Mutations in a nanobody directed against a PAS domain-containing protein from Anaerolineae

The surface covered by the starting nanobody consisted of helix, strand and loop segments of the target, a PAS domain-containing protein from Anaerolineae, and mixed aromatic and aliphatic side chains with polar ones. The binder met it mainly through CDR2 and CDR3. Structures and binding outcomes alike were predictions drawn from modeled interfaces, not measurements.

Target sequence: MKKITKLPAFIHTVDANDVLTDVNDHWLRFAQQNDAPHLTRQVVIGHSLWDFIAGFETPHLYKLMMQQVRQSQRRLVFTYRCDSPNFRRYMQMEIVPLAHQGLEYRNYLLREEPRDRVRLLDPTIGRNQELLMMCSWCNRVHCDNVWLPVEDAVKTLGLFALSELPQITHGICPDCALSFKNLT

Starting nanobody: QVQLQESGGGSVQAGGSLKLSCAASGRTLSNFLIGWFRQAPGQDREFVATITKRGGTSYADSVKGRFTISRDNAKNTGYLQMNSLKPEDTAVYYCAAGQFDLIFPVPKGYYWGQGTQVTVSS

Predicted complex (target, then binder):
């Protein structure tokens, strides 16, 4: 499916050493509007991208994609999920080569769908010592050798009744790993 | 459920030094961006300094060279060393801690302390 979007992109750029070099105004406005007041150019520029990536295994996956773009000098375009407790969020990412081994990330919010609140994704909810792996790309959750949508994982794992929820760690599911491999 | 408690505020003469602490409870801060903000009477809260989970720092221009932010993850505490204090530094200082994913700049958790007063007399 060819994606044509008229929405403004969330843009950041890095140099050859993965040091942040710019963020665009849309990125900055969104951060301020979503309760992230210290995400400003002054705070992020000049620091490693990896200081700002959540998720236990996510840096490895980004490094592989960035290496592929730098080596091939061809952009990568793919879709991914960035859900919130009340919304399914469908995103598109472009990773574009720049001069001197720099890279530009372009992120588009394609669609938001409201849903019944998912407490698992609420950052304010207390967490216990158990870990639950979530795919950074499709947001499915690893449950007993299968990867389920977050709504189904909550039901399957009986998370509704827990006063404290498992901690979320991030990885990549087999389907997204295959999709990433096929992008090369 | 992160609770942040600032300490180390007080009164000092211009040119003096103070060290603020931000102790966290409820969760470890090792993956959090820790920041300091300040608010003088009748003013908006302004950015002072941040430190990333890997120790990268950023400062407001007004405090560069005089203030140093640091963290001790073993003690679950952030610090702001304030040297060469000026009357203009008088404010309530707030600690903040947040987790972010830069790809889509929405915090995964963001917490504020209650504030500690710093008063610098001329």
């Amino acid at each position: 499916m060819k994606k044509i979007t008229k929405l403004p992109a969330f843009i950041h750029t890095v140099d050859a050493n993965d040091v942040l070099t710019d963020v665009n105004d849309h990125w900055l406005r969104f951060a301020q509007q979503n309760d992230a007041p210290h995400l400003t150019r002054q705070v992020v520029i000049g620091h490693s991208l990896w200081d700002f990536i959540a998720g236990f295994e996510t840096p490895h996956l980004y490094k592989l994609m960035m290496q592929q773009v730098r080596q091939s000098q061809r952009r990568l375009v793919f879709t991914y999920r960035c859900d919130s407790p009340n919304f399914r969020r469908y995103m598109q990412m472009e990773i574009v080569p720049l001069a001197h081994q720099g890279l530009e990330y372009r992120n588009y919010l394609l669609r938001e769908e409201p849903r019944d609140r998912v407490r698992l994704l609420d950052p304010t909810i207390g967490r216990n010592q158990e870990l639950l792996m979530m795919c950074s790309w499709c947001n499915r959750v690893h449950c007993d050798n299968v990867w389920l949508p977050v709504e189904d994982a909550v039901k399957t794992l009986g998370l509704f009744a827990l006063s404290e929820l498992p901690q979320i760690t991030h990885g990549i599911c087999p389907d997204c790993a295959l999709s990433f491999k096929n992008l090369t | 459920q992160v609770q942040l408690q600032e300490s180390g505020g007080g009164s000092v003469q211009a040119g003096g030094s103070l060290k603020l602490s931000c102790a966290a409870s409820g969760r470890t801060l090792s993956n959090f961006l820790i920041g300091w903000f300040r608010q003088a009477p009748g003013q908006d809260r302004e950015f002072v300094a941040t430190i990333t989970k890997r120790g990268g720092t950023s400062y407001a221009d007004s405090v560069k060279g005089r203030f140093t932010i640091s963290r001790d993850n073993a003690k679950n505490t952030g610090y702001l060393q304030m040297n060469s204090l000026k009357p203009e530094d008088t404010a309530v200082y707030y600690c903040a801690a947040g987790q972010f994913d830069l790809i889509f700049p929405v915090p995964k958790g963001y917490y504020w302390g209650q504030g500690t007063q710093v008063t610098v007399s001329s």

Numbering is sequential along each chain rather than by an antibody scheme. Target residues are labeled as such, and all others belong to the binder. Each candidate was made from, and compared with, the current lead, initially the starting nanobody.

In the starting binder, L33→P, T57→Q and G109→R together greatly reduced predicted binding. L33 in CDR1 had rested on target H38, the T57 backbone in CDR2 had hydrogen-bonded to target H47, and G109 in CDR3 had grazed target P123. The candidate could not be placed reliably on the target, so its contacts offered no explanation. It was set aside.

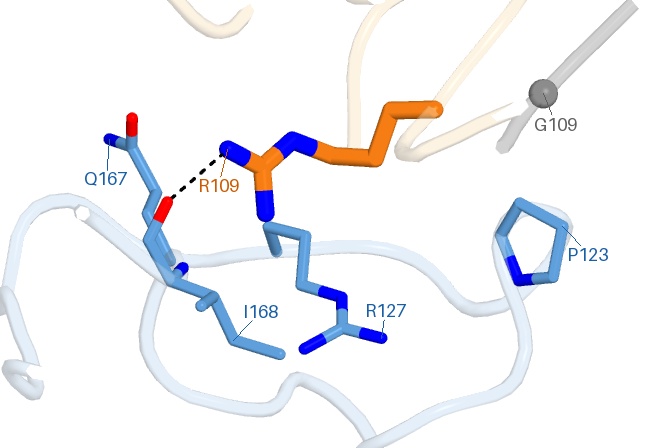
G109→R is shown near target P123, R127, Q167 and I168, with the old side chain gray, the new one orange and target residues blue, as in all close-ups. Throughout, dashed lines are the polar contacts of just the one model drawn; some don't hold up in repeat predictions, and the text doesn't count them.

Following P107→D in CDR3, the modeled complex was about equally stable. Proline had lain against target loop residues N34, D35 and A36, whereas aspartate only brushed the latter two. New packing of I103 on target N107 and P105 on target F10 may have compensated. The lead was unchanged.

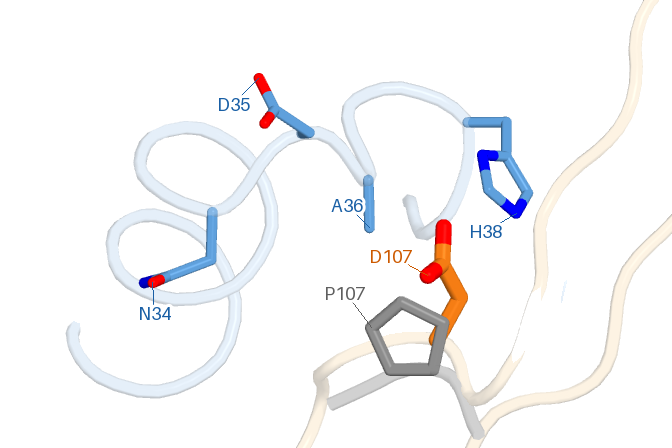
P107→D is shown with target N34, D35, A36 and H38.

For the CDR3 mutations F100→Y, P107→A and Y110→E, predicted binding held roughly steady. Tyrosine at 100 preserved packing on target A36 and L39 and hydrogen-bonded to target H38. A107 retained contact only with target D35, and E110 kept the hydrogen bond to target H38 while losing target P37. An aromatic ring at 100 with an added hydroxyl thus appeared tolerable. None of these mutations was adopted here.

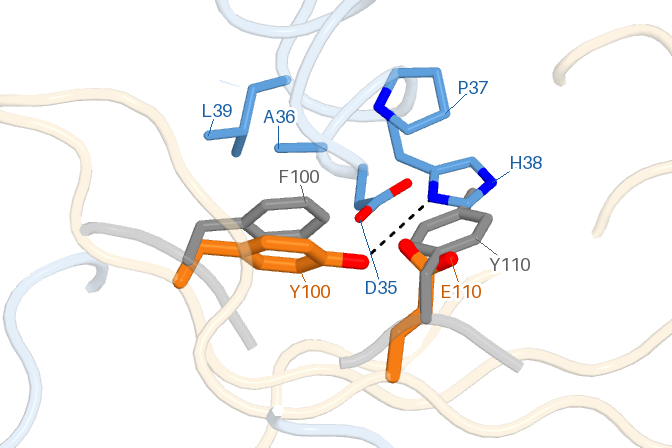
F100→Y and Y110→E are shown with target D35, A36, P37, H38 and L39.

The candidate carrying I103→N in CDR3 registered a rise in predicted affinity. Isoleucine had packed against target I53, Y62 and M93; asparagine instead hydrogen-bonded to target Y62 and N107. Its neighbors F104 and P105 gained packing on target L109 and F10, respectively. The small amide probably satisfied polar groups that a hydrocarbon side chain could not. This candidate became the current lead.

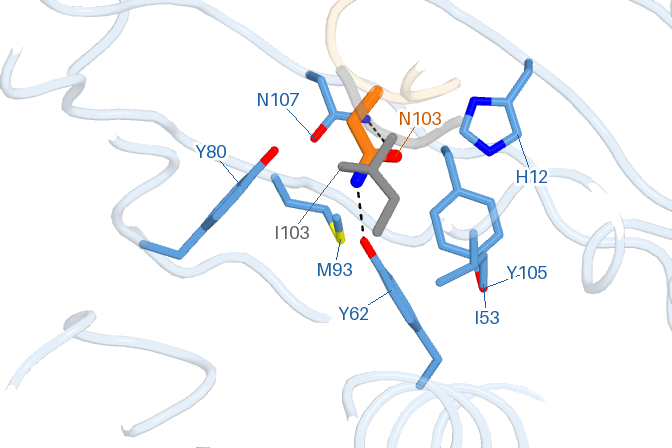
I103→N is shown with target H12, I53, Y62, Y80, M93, Y105 and N107.

The effect of L102→K in CDR3 was to weaken the predicted interaction. Leucine had sat among target H12, L20, W27 and F52, with its backbone hydrogen-bonded to target W27. Lysine lay elsewhere, against target T58, S136 and H170, and N103 lost its hold on target N107. The largely hydrophobic pocket presumably could not accommodate a charge. L102 was retained.

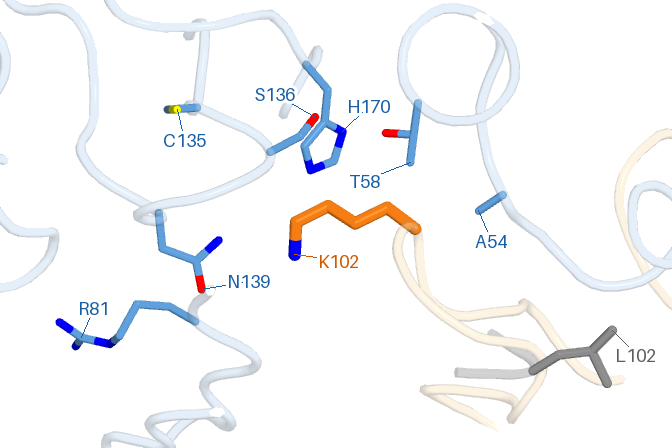
L102→K is shown with target A54, T58, S136 and H170, the old binder laid onto the new pose.

By the model's reckoning, the variant combining T50→V, F104→Q and Y110→N was a stronger binder than the current lead. In CDR2, V50 only grazed target V43, on which threonine had packed. In CDR3, Q104 touched target F30, C82 and M91, giving up the phenylalanine's contacts with target F10, R89 and L109. N110 replaced a glancing tyrosine contact with a hydrogen bond to the target D35 backbone. That bond may have helped, but no mutation could be credited individually. All three were carried forward.

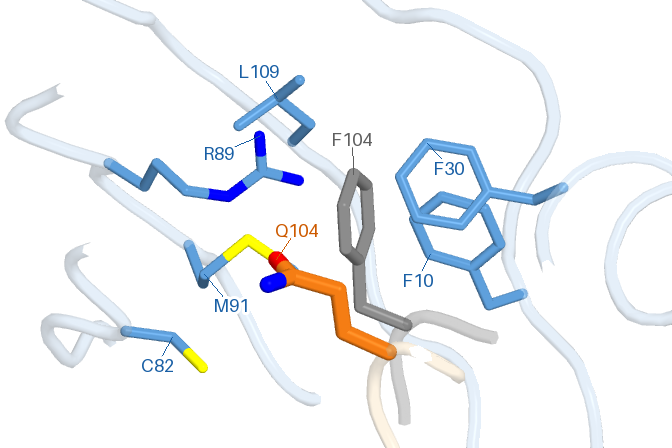
F104→Q is shown with target F10, F30, C82, R89, M91 and L109.

In this binder, the CDR3 pair Q99→L and P107→A boosted predicted binding. Q99 had made no persistent contact, whereas leucine packed on target A54. A107 touched target D35 and formed a main-chain hydrogen bond with target N34, plausibly because alanine has the backbone NH that proline lacks. The pose also shifted, bringing framework F37 onto target P37 and breaking the bond from T52 to target D51. P107→A had earlier been part of a neutral combination, so its own contribution remained uncertain. Both mutations entered the lead.

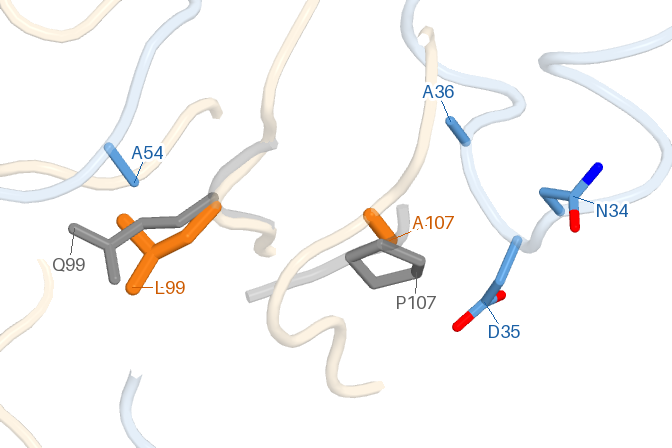
P107→A and Q99→L are shown with target N34, D35, A36 and A54, the old binder laid onto the new pose.

Following L33→Q and L102→V, the modeled complex was less stable. Q33 stayed on target F52 but left target H38. V102 preserved the backbone hydrogen bonds to target W27 and F52, yet no longer reached target H12, L20 or V44. The shorter side chain may have underfilled the pocket, although the CDR1 mutation could also have contributed. Neither was kept.

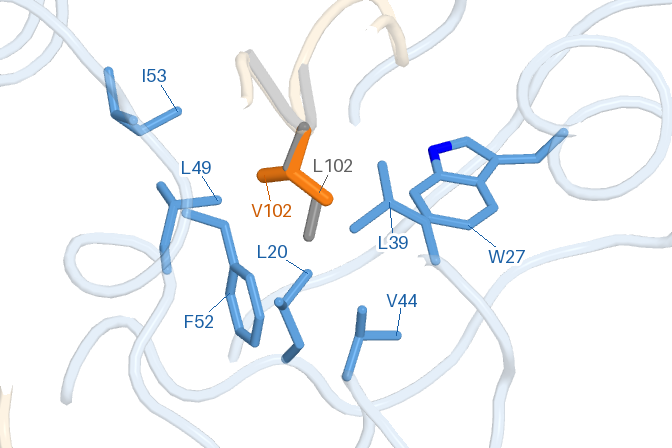
L102→V is shown with target L20, W27, L39, V44, L49 and F52.

For A96→E, F100→L and K108→L, all in CDR3, predicted binding deteriorated sharply. F100 had packed on target A36, H38 and L39, with a main-chain hydrogen bond to target A54. In a shifted pose, L100 lay against target W27, L39 and F52, and L108 moved from target H170 to target W27 and F30. E96 still hydrogen-bonded to target H38, as the alanine backbone had. D101 lost target Y62, and R27 approached the like-charged target R127. The new hydrophobic contacts apparently did not repay this rearrangement, and the lead stood.

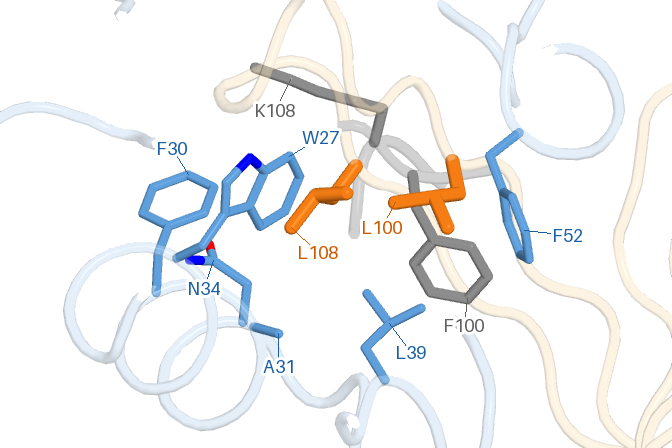
F100→L and K108→L are shown with target W27, F30, A31, N34, L39 and F52, the old binder laid onto the new pose.

The candidate carrying L33→F, I34→E and F100→M registered a steep fall in predicted affinity. In CDR1, F33 extended its packing to target L39 and V43, while E34 lost the isoleucine's slight contact with target H38. M100 abandoned target A36 and H38 and reached target W27, F52 and I53. The pose shifted, and S58 lost target Q42 and V43. Loss of the ring at 100 was one possible cause; another was the charge at 34, a position that usually faces the nanobody core. The candidate was discarded.

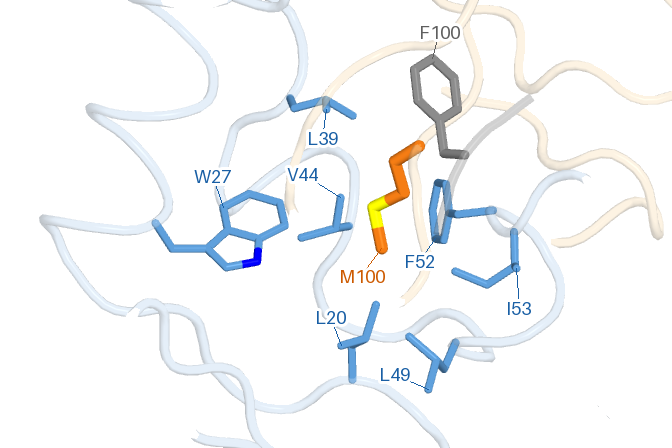
F100→M is shown with target L20, W27, L39, V44, L49, F52 and I53.

The effect of G56→W in CDR2 was to strengthen the predicted interaction. Glycine had scarcely reached target H47, whereas tryptophan packed against it. Elsewhere, framework W112 gained a hydrogen bond to target D35, and L33 lost contact with target H38. The indole probably supplied a broad face for the histidine ring where there had been no side chain. This candidate became the current lead.

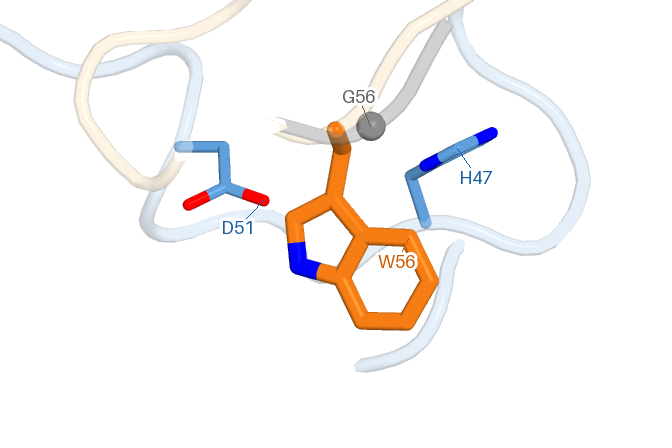
G56→W is shown with target H47 and D51.

By the model's reckoning, the variant with L99→V and F100→I was a far weaker binder than the current lead. Both original residues had engaged target A54, and F100 had also covered target A36, H38 and L39. No dependable pose emerged for the variant. Adjacent β-branched residues might have distorted CDR3, but no contacts were available to support this. The lead was retained.

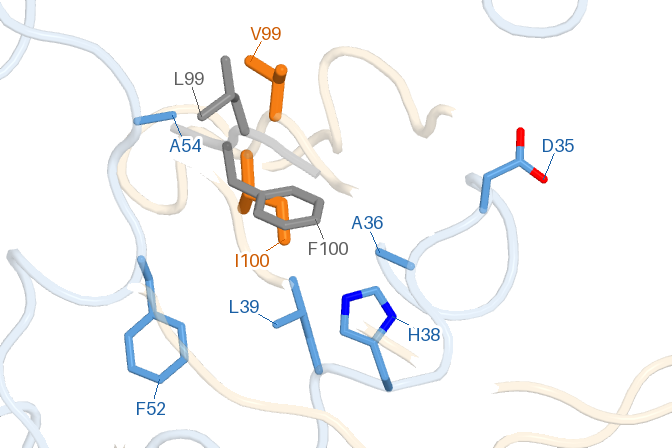
F100→I and L99→V are shown with target D35, A36, H38, L39, F52 and A54.

In the same lead, G35→Q with F100→L greatly reduced predicted binding. G35 in CDR1 had lain just within reach of target H38, beside the patch covered by F100. The candidate's placement was too uncertain to interpret, and it was dropped. Every nonaromatic replacement of F100 had accompanied a large predicted loss, which suggested a need for the ring, although none was tested alone.

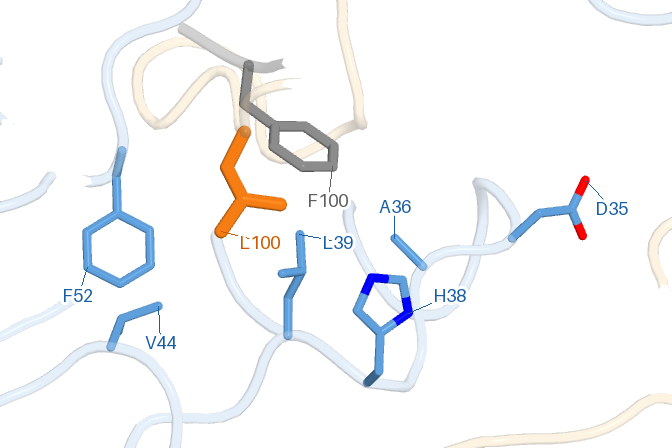
F100→L is shown with target D35, A36, H38, L39, V44 and F52.

Following L102→F, N103→F and Q104→K, the modeled complex was less stable. F102 touched the same pocket residues as leucine but lost the backbone hydrogen bond to target W27. F103 added packing on target W50, I53 and M66 while forfeiting the hydrogen bonds that asparagine made in this lead to target H12 and Y105. K104 remained on target Y80 and bonded to the target S136 backbone. At the N terminus, Q1 lost target E164 and V2 lost target R127. Extra hydrophobic bulk seemed a poor substitute for the lost bonds, and the mutations were not adopted.

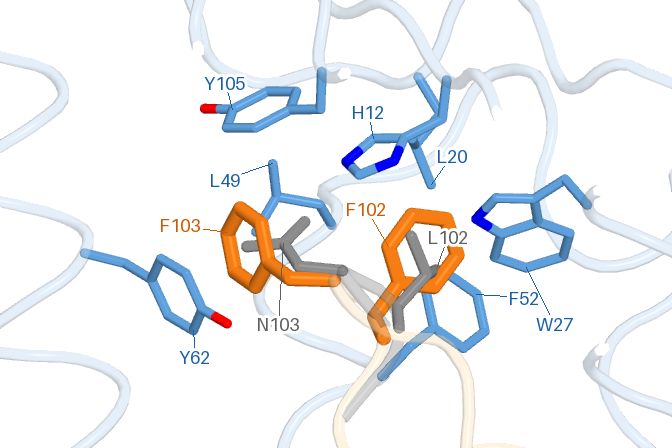
L102→F and N103→F are shown with target H12, L20, W27, L49, F52, Y62 and Y105.

For G26→N, L33→E and L102→D, predicted binding deteriorated severely. G26 in CDR1 had skimmed target Q129 and Q167, L33 had packed on target F52, and L102 had filled its pocket. The model found no convincing arrangement for this candidate. Acidic groups at two hydrophobic contacts were a plausible cause, in keeping with the earlier lysine result at 102. The lead did not change.

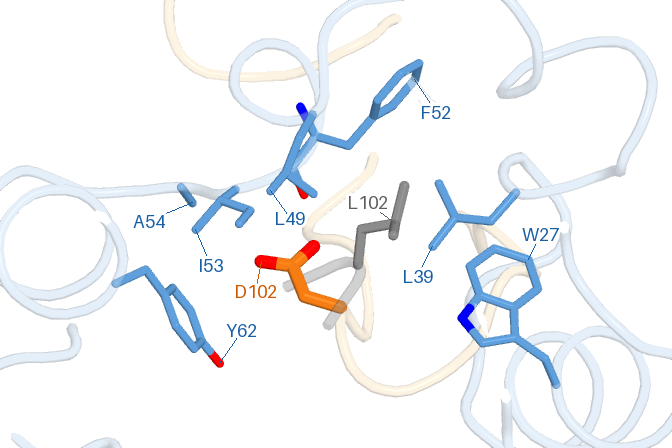
L102→D is shown with target W27, L39, L49, F52, I53 and Y62, the variant laid onto the earlier design's pose.

The candidate carrying R54→N and N103→Y registered a large drop in predicted affinity. In CDR2, the salt bridge from R54 to target D51 gave way to a neutral hydrogen bond. Y103 packed on target W50, I53, Y62 and M93 but lacked the asparagine's bonds to target H12 and Y105. The N-terminal contacts with target E164 and R127 were again lost. Either mutation could have been responsible, and neither was kept.

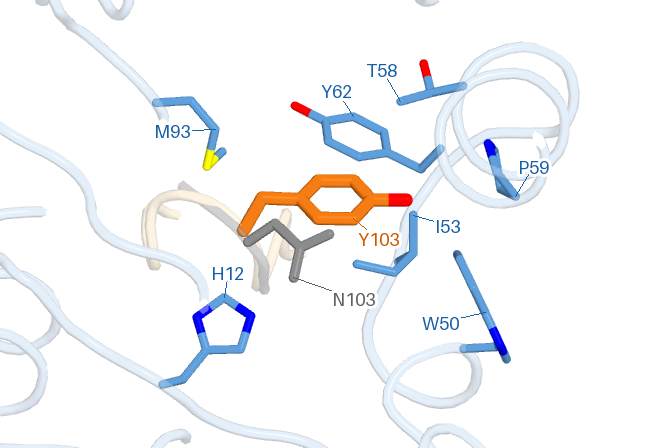
N103→Y is shown with target H12, W50, I53, T58, P59, Y62 and M93.

The effect of P105→E in CDR3 was to weaken the predicted interaction. Glutamate preserved the proline's packing on target W27, F30 and A31 and added hydrogen bonds to target W27 and N107, so the local contacts did not explain the result. Partial burial of a charge or loss of loop rigidity may have outweighed those bonds, and the N-terminal contacts with target E164 and R127 also disappeared. P105 was retained.

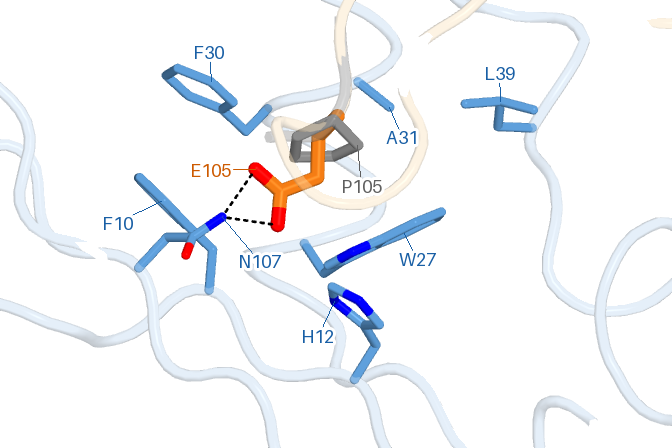
P105→E is shown with target F10, H12, W27, F30, A31, L39 and N107.

The best design overall was the lead established by G56→W, which also carried T50→V, Q99→L, I103→N, F104→Q, P107→A and Y110→N. Its interface was modeled with confidence, and its predicted binding was far stronger than that of the starting nanobody.

Final sequence: QVQLQESGGGSVQAGGSLKLSCAASGRTLSNFLIGWFRQAPGQDREFVAVITKRGWTSYADSVKGRFTISRDNAKNTGYLQMNSLKPEDTAVYYCAAGLFDLNQPVAKGNYWGQGTQVTVSS

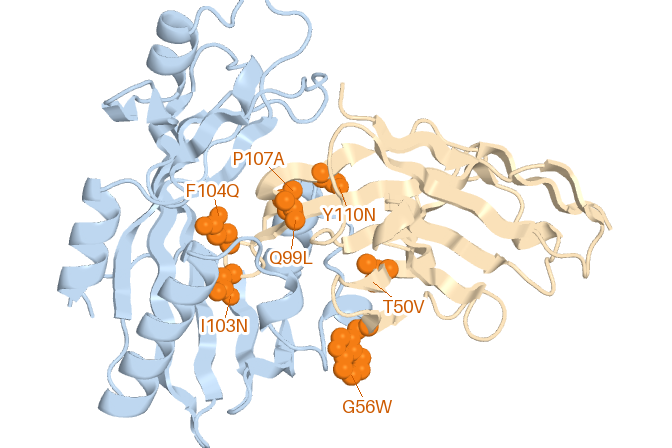
The whole final complex is shown with the target pale blue, the binder pale orange and side chains that differ from the start as orange spheres.

Taken together, the predictions favored an interface carried by CDR3, with an aromatic ring at 100 against target A36, H38 and L39, and leucine at 102 in the pocket lined by target L20, W27, L49 and F52. They favored a small amide at 103, bonded in the final model to target H12 and Y105, and proline at 105 against target W27 and F30. In CDR2, tryptophan at 56 suited target H47, and arginine at 54 appeared worth keeping opposite target D51. Support for V50, L99, Q104, A107 and N110 came only from combinations, with the last two hydrogen-bonding to the backbone of target N34 and D35. The predictions disfavored charge at 102 or 105 and, less certainly because other mutations accompanied them, nonaromatic residues at 100, smaller or larger hydrophobes at 102, and aromatic rings at 103.